Substitutions in a minibinder against Sporosarcina FliS

The target is the flagellar protein FliS from Sporosarcina, and the binder is a 63-residue minibinder. Structures are computed, and every binding outcome is a prediction from a modeled interface rather than a measurement.

Target sequence: MNVNRAMKIYKETHASTIPTMEYIILLLKETIKNIRFCQQAASWDEVQATLSKTQDLLFELMASADRSTEEGERLFTFYVYLNQLIVDVQIQKSTDRLTAVEVFAEQLIEAWEEAQQRTRQRNFTSNMV

Starting design: NRFLIYLFLYFMAYAHFGFSSSEIKEALVEFAEKFDDDDDDEIDEDEADELYDWVREAMKEFI

Predicted starting complex, target first:
Amino acid sequence: MNVNRAMKIYKETHASTIPTMEYIILLLKETIKNIRFCQQAASWDEVQATLSKTQDLLFELMASADRSTEEGERLFTFYVYLNQLIVDVQIQKSTDRLTAVEVFAEQLIEAWEEAQQRTRQRNFTSNMV
Amino acid sequence: NRFLIYLFLYFMAYAHFGFSSSEIKEALVEFAEKFDDDDDDEIDEDEADELYDWVREAMKEFI
Repeated sequence: MNVNRAMKIYKETHASTIPTMEYIILLLKETIKNIRFCQQAASWDEVQATLSKTQDLLFELMASADRSTEEGERLFTFYVYLNQLIVDVQIQKSTDRLTAVEVFAEQLIEAWEEAQQRTRQRNFTSNMV
Repeated sequence: NRFLIYLFLYFMAYAHFGFSSSEIKEALVEFAEKFDDDDDDEIDEDEADELYDWVREAMKEFI
């Protein structure tokens, strides 16, 4: 299942609910893939088209943040920051700042997967009793 | 400041999974010690509390 199809299915079935971790990670991984493509692209037209698609992913991530909580508000702010880095790239027509977007998105995925693993370890130990 | 942003991301991730303040502090300390591997001093409990508080206050001012 590709990201565009997943987004359509999610919106049709979960319009006002908190998204799954798998959905958020999928959006972040697609963002990273797009950023890596932009760093390898031969033409600015390809970069601009791909950055526009990447902004759509970030807008979906922003919409998915639960801003009623402090943590969700901070996550929303982080996605806004990533989008601002992309806007700066578009204005300057230079992909130099895209490395920061890639690194920060990778670190968020790594931190979330690490926390998820720790949750599984805690649950596994409890269930062994 | 990459170091602060990384700590912020770890804080958000662990808070999202419902880890306690004590568990979040431990995760931040583990990352901080790994990040600065030319410093052989351990982070003690008071320094860990200061690190945690610094990250929480910095998160309020981020963006």

The binder lays its first helix against a largely helical FliS surface that includes L75, F78, L108, A111 and W112. From the second helix, binder E23 and E30 form salt bridges with target R122 and R118, while the binder's tail rests on target Y81. Each variant is compared with the reference, the best design so far.

Variant 1. Computationally, the binder carrying F62Q binds comparably to the reference. The tail phenylalanine packs on target Y81, whereas glutamine touches and hydrogen-bonds to target R74, and binder I63 loses target T77. The polar contact may offset the lost packing. The reference stays.

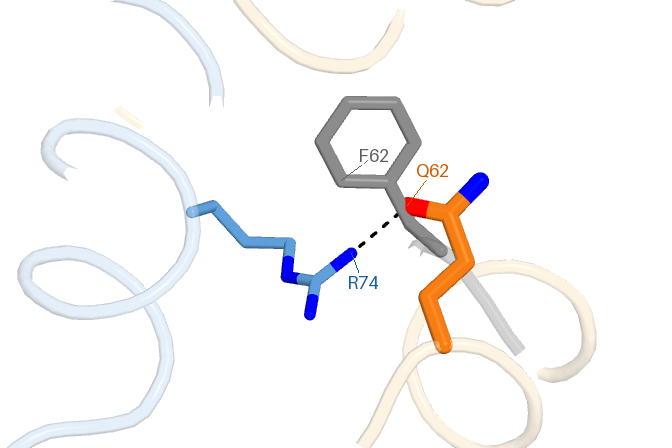
F62Q beside target R74, with the old binder laid onto the new pose; the old side chain is gray, the new one orange and target residues blue. Here and below, any dashes link polar atoms that lie close in one sampled model; the text counts only contacts that most of the models share.

Variant 2. Modeling F17L against the target places it below the reference. In the first helix, F17 packs on target M21, W112, A115 and Q116. Leucine is also hydrophobic but may fit this patch less well; the variant has no reliable pose to confirm that. F17 stays.

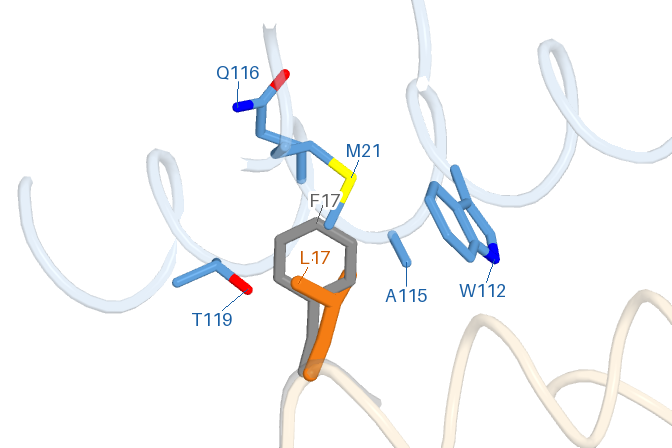
F17L laid onto the earlier pose, with target M21, W112, A115, Q116 and T119.

Variant 3. F19G likely makes the binder looser than the reference. From the loop after the first helix, F19 packs on target A115, R118 and R122, and the glycine variant cannot be placed with confidence. Removing the ring probably costs that packing and makes the loop more flexible. F19 is kept.

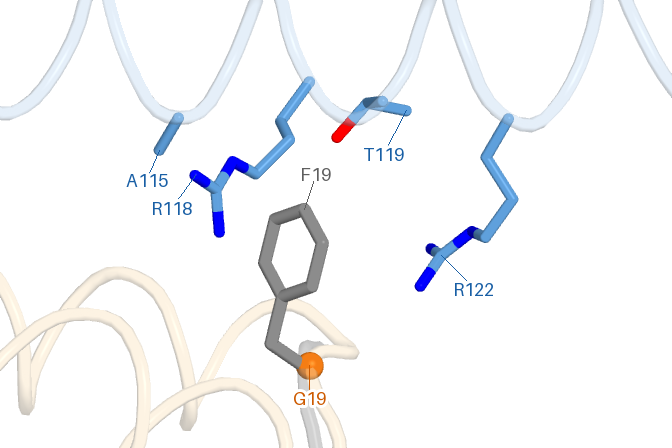
F19G laid onto the earlier pose, with target A115, R118, T119 and R122.

Variant 4. According to the structural model, L9F/F17M/R56S decreases binding. In the reference, L9 sits against target F78, Q107 and L108, F17 covers the W112 patch, and R56 in the third helix pairs with target E70. Crowding at position 9, a poorer fit at 17 or the missing charge could each contribute, but no dependable pose emerges. None is kept.

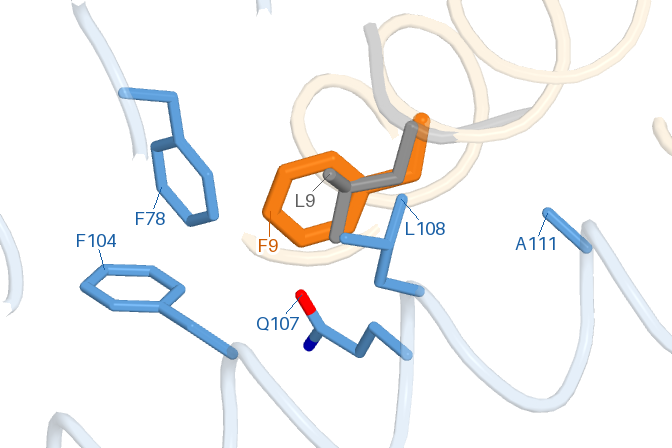
L9F among target F78, F104, Q107, L108 and A111.

Variant 5. Computationally, the binder carrying M12I binds more favorably than the reference. Both side chains pack from the first helix onto target R74 and L75, so the contacts alone do not explain the gain. The stiffer, branched isoleucine may fit more snugly. This becomes the reference.

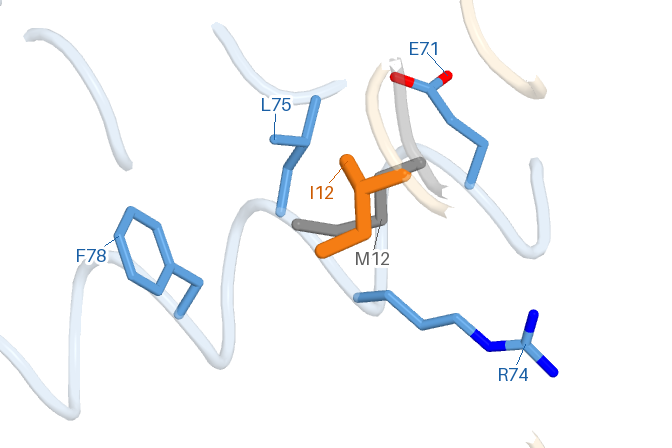
M12I beside target E71, R74, L75 and F78.

Variant 6. Modeling L9Y/E30F/F62K places it far below the reference, with no trustworthy pose. Tyrosine adds bulk and a hydroxyl where L9 meets target F78, F104, Q107 and L108. F30 cannot keep the salt bridge to target R118, though it removes a like charge near E114. K62 replaces a ring that packs on target T77, F78 and Y81. Blame cannot be divided, and all are dropped.

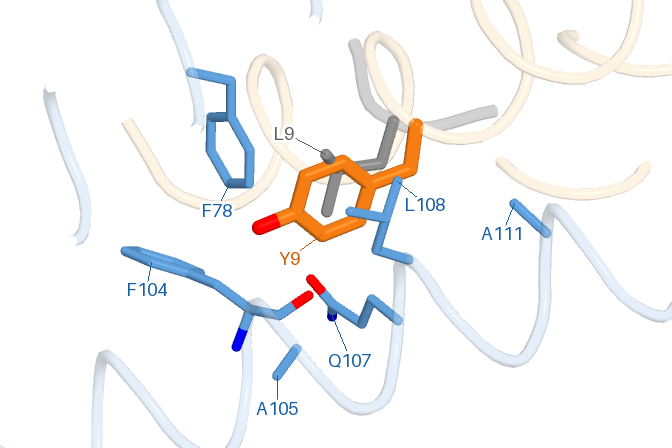
L9Y among target F78, F104, A105, Q107, L108 and A111.

Variant 7. R2L/L9G/F17V likely makes the binder much looser than the reference. R2 only grazes target F104, but L9 and F17 are well packed around target L108 and W112, respectively. Shrinking both plausibly leaves gaps, and glycine also destabilizes helices, though the pose is too uncertain to check. The reference stays.

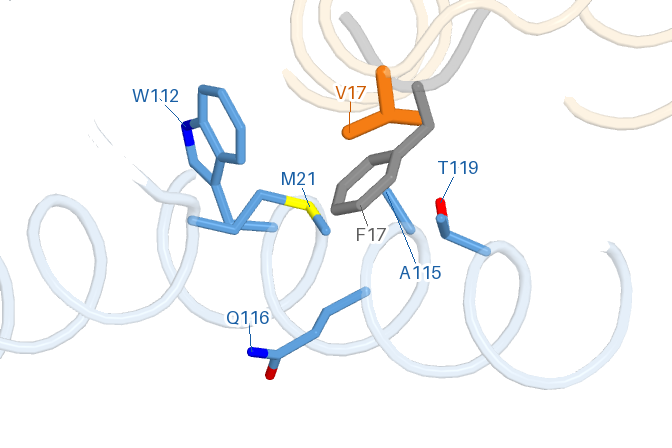
F17V near target M21, W112, A115, Q116 and T119.

Variant 8. According to the structural model, Y6L/F17Q decreases binding. It removes aromatic rings from both ends of the first helix: Y6 on target V103, F104 and Q107, and F17 on the W112 patch. With no convincing pose, neither substitution can be singled out, and the pair is discarded.

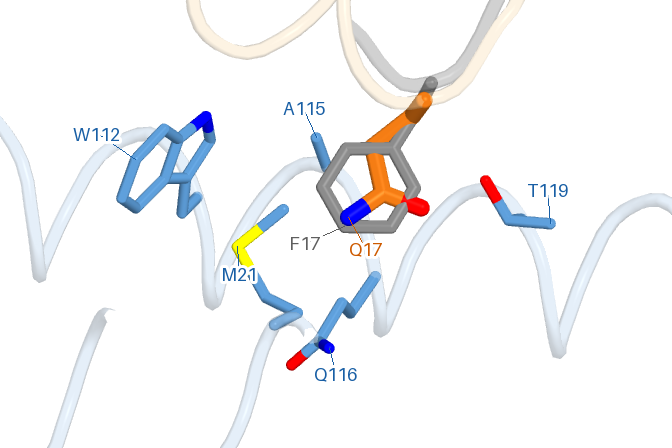
F17Q near target M21, W112, A115, Q116 and T119.

Variant 9. Computationally, the binder carrying A13V/H16Q/F17Q binds more favorably than the reference. Valine brings more hydrophobic surface to alanine's partners, target A111 and W112. H16 brushes target M21, E71 and W112, while Q16 lightly touches a wider area, including S64 to D66, G72 and L75. Q17 keeps M21 and W112 but releases A115 and Q116.

Farther along the helix, binder Y6 leaves target V103 and F104 to hydrogen-bond with E110, and binder Y10 loses its bond to E114. Binder I5 and the R2 backbone gain target Q107. F17Q also appears in variant 8, so its effect probably depends on the accompanying substitutions. The trio becomes the reference.

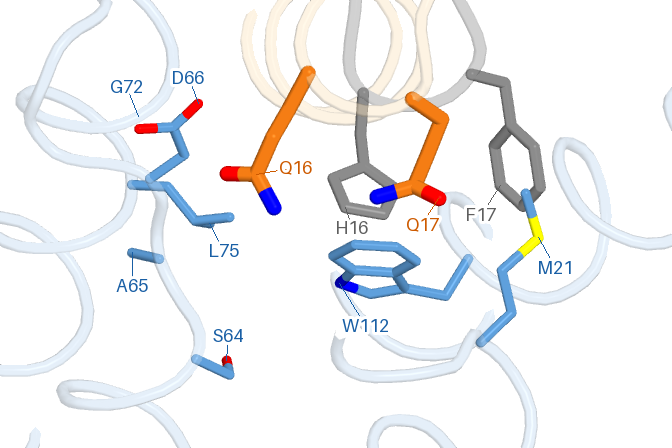
F17Q and H16Q with target M21, S64, A65, D66, G72, L75 and W112.

Variant 10. Modeling I5N places it above the reference. Near the start of the first helix, isoleucine packs on target F104 and Q107. Asparagine instead hydrogen-bonds to Q107, while the binder R2 backbone loses its own bond there. A small amide seems to suit this edge of the interface, and N5 is carried forward.

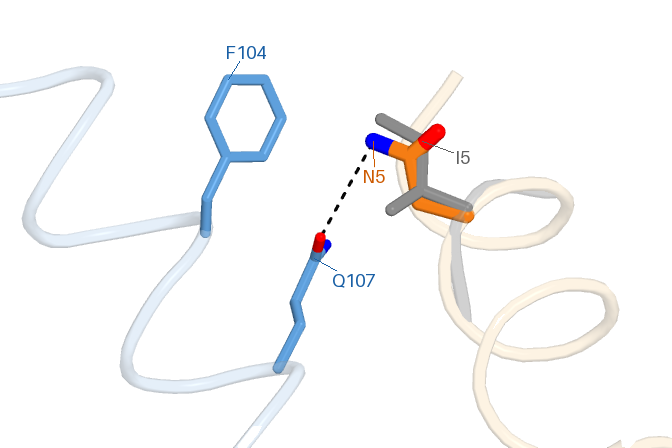
I5N beside target F104 and Q107.

Variant 11. M59L/K60R likely makes the binder much looser than the reference. In the third helix, M59 and K60 pack on target E71 and E70, respectively. Both replacements move to target R74, L59 by packing and R60 through a backbone hydrogen bond. Leaving the acidic pair may hurt, but these contacts do not explain so large a drop. Neither is kept.

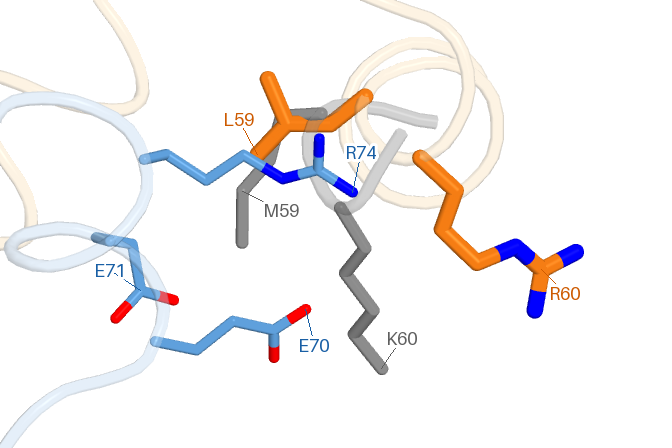
M59L and K60R with target E70, E71 and R74.

Variant 12. According to the structural model, Y6T/I12L increases binding. Threonine gives up tyrosine's packing and its hydrogen bond to target E110, only skimming Q107 and E110. L12 keeps target R74 and L75 and adds E71, which binder M59 releases. Binder V13 gains target L75, and binder Y10 now packs on and bonds to E110. The helix may seat better, and the pair becomes the reference.

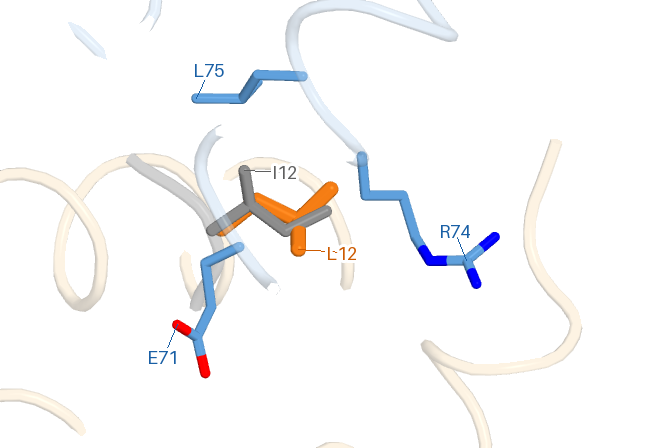
I12L beside target E71, R74 and L75.

Variant 13. Computationally, the binder carrying F11Y/Y14E binds comparably to the reference. Y11 adds a hydrogen bond to phenylalanine's packing on target E71. Y14 packs on target E114, A115 and R118, bonding to R118 and the E114 backbone. Glutamate trades these for a salt bridge to R118 and a like charge near E114, while binder A27 gains R118. Gains and losses appear to cancel, so the reference stays.

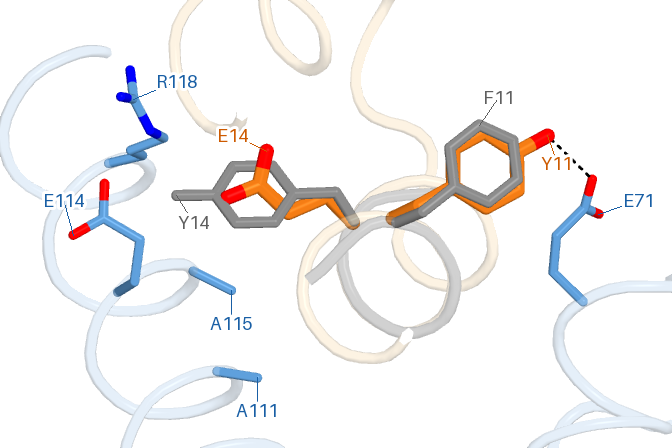
Y14E and F11Y with target E71, A111, E114, A115 and R118.

Variant 14. Modeling F35Y places it level with the reference. Neither ring makes lasting target contact from this second-helix position, so the hydroxyl has no evident partner on FliS. Binder M59 gains packing on target R74 without apparent benefit. F35 stays.

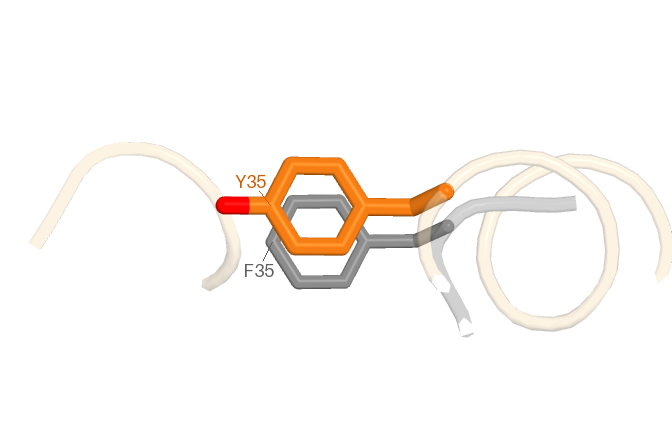
F35Y, with no target residue close enough to be drawn.

Variant 15. Y10K/M59S/I63V likely makes the binder tighter than the reference. Y10 packs on target E110, A111 and E114 and hydrogen-bonds to E110. Lysine still packs on E110 and A111 and forms salt bridges with both glutamates, a natural match for this acidic patch. Position 59 stays marginal, with serine just reaching target R74. Where I63 grazes target F78, V63 packs on T77, F78 and Y81.

Binder Y14 shifts its hydrogen bond from the backbone of target E114 to the side chain, and binder E26 loses a salt bridge to target R118. Charge pairing and tail packing may both help. All three substitutions are carried forward.

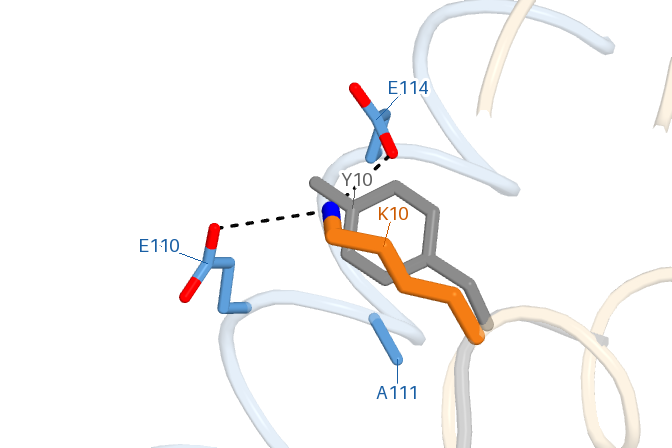
Y10K beside target E110, A111 and E114.

Variant 16. According to the structural model, Y14E/E23Y leaves binding about unchanged. Position 14 again trades broad packing and hydrogen bonds for a salt bridge to target R118. Y23 gives up glutamate's salt bridge to target R122, instead packing on both arginines and making backbone-mediated hydrogen bonds with R118. Binder F19, A27 and K60 gain packing, R2 and K10 lose some, and E30 loses its bridge to R118. The exchange looks even, and the reference stays.

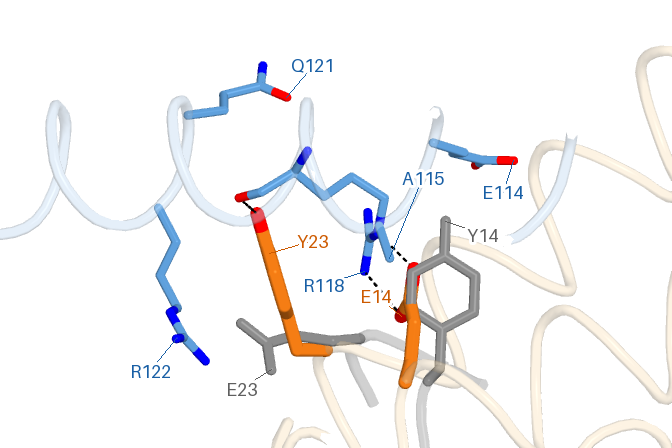
Y14E and E23Y with target E114, A115, R118, Q121 and R122.

The best design is variant 15, which carries I5N/Y6T/Y10K/M12L/A13V/H16Q/F17Q/M59S/I63V relative to the start. It is predicted to bind far better than the starting design, through a confidently modeled interface.

Final design: NRFLNTLFLKFLVYAQQGFSSSEIKEALVEFAEKFDDDDDDEIDEDEADELYDWVREASKEFV

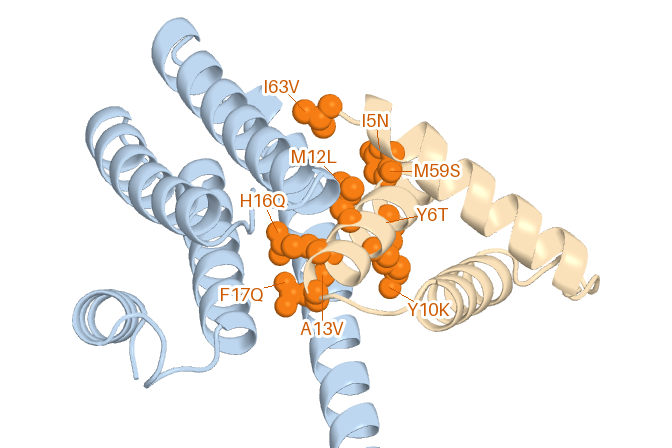
The final complex, with the target pale blue, the binder pale orange and side chains that differ from the start as orange spheres.

The predictions favor a first helix with an aliphatic center: binder L9 on target F78 and L108, L12 on R74 and L75, and V13 on L75, A111 and W112. Around it they favor polar residues, with asparagine at 5, threonine at 6, glutamines at 16 and 17 toward target D66 and W112, and lysine at 10 between target E110 and E114. Apart from asparagine, these polar choices are supported only in combination. Binder F19 supplies a ring against target R118 and R122, arginines that appear to accept either acidic or aromatic partners from positions 14 and 23. The tail adds hydrophobic packing on target T77, F78 and Y81.

The predictions argue against glycine at 19, leucine at 17 in the starting background, and the M59L/K60R pair. They also discourage aromatics or glycine at 9, although every such variant carries other substitutions too.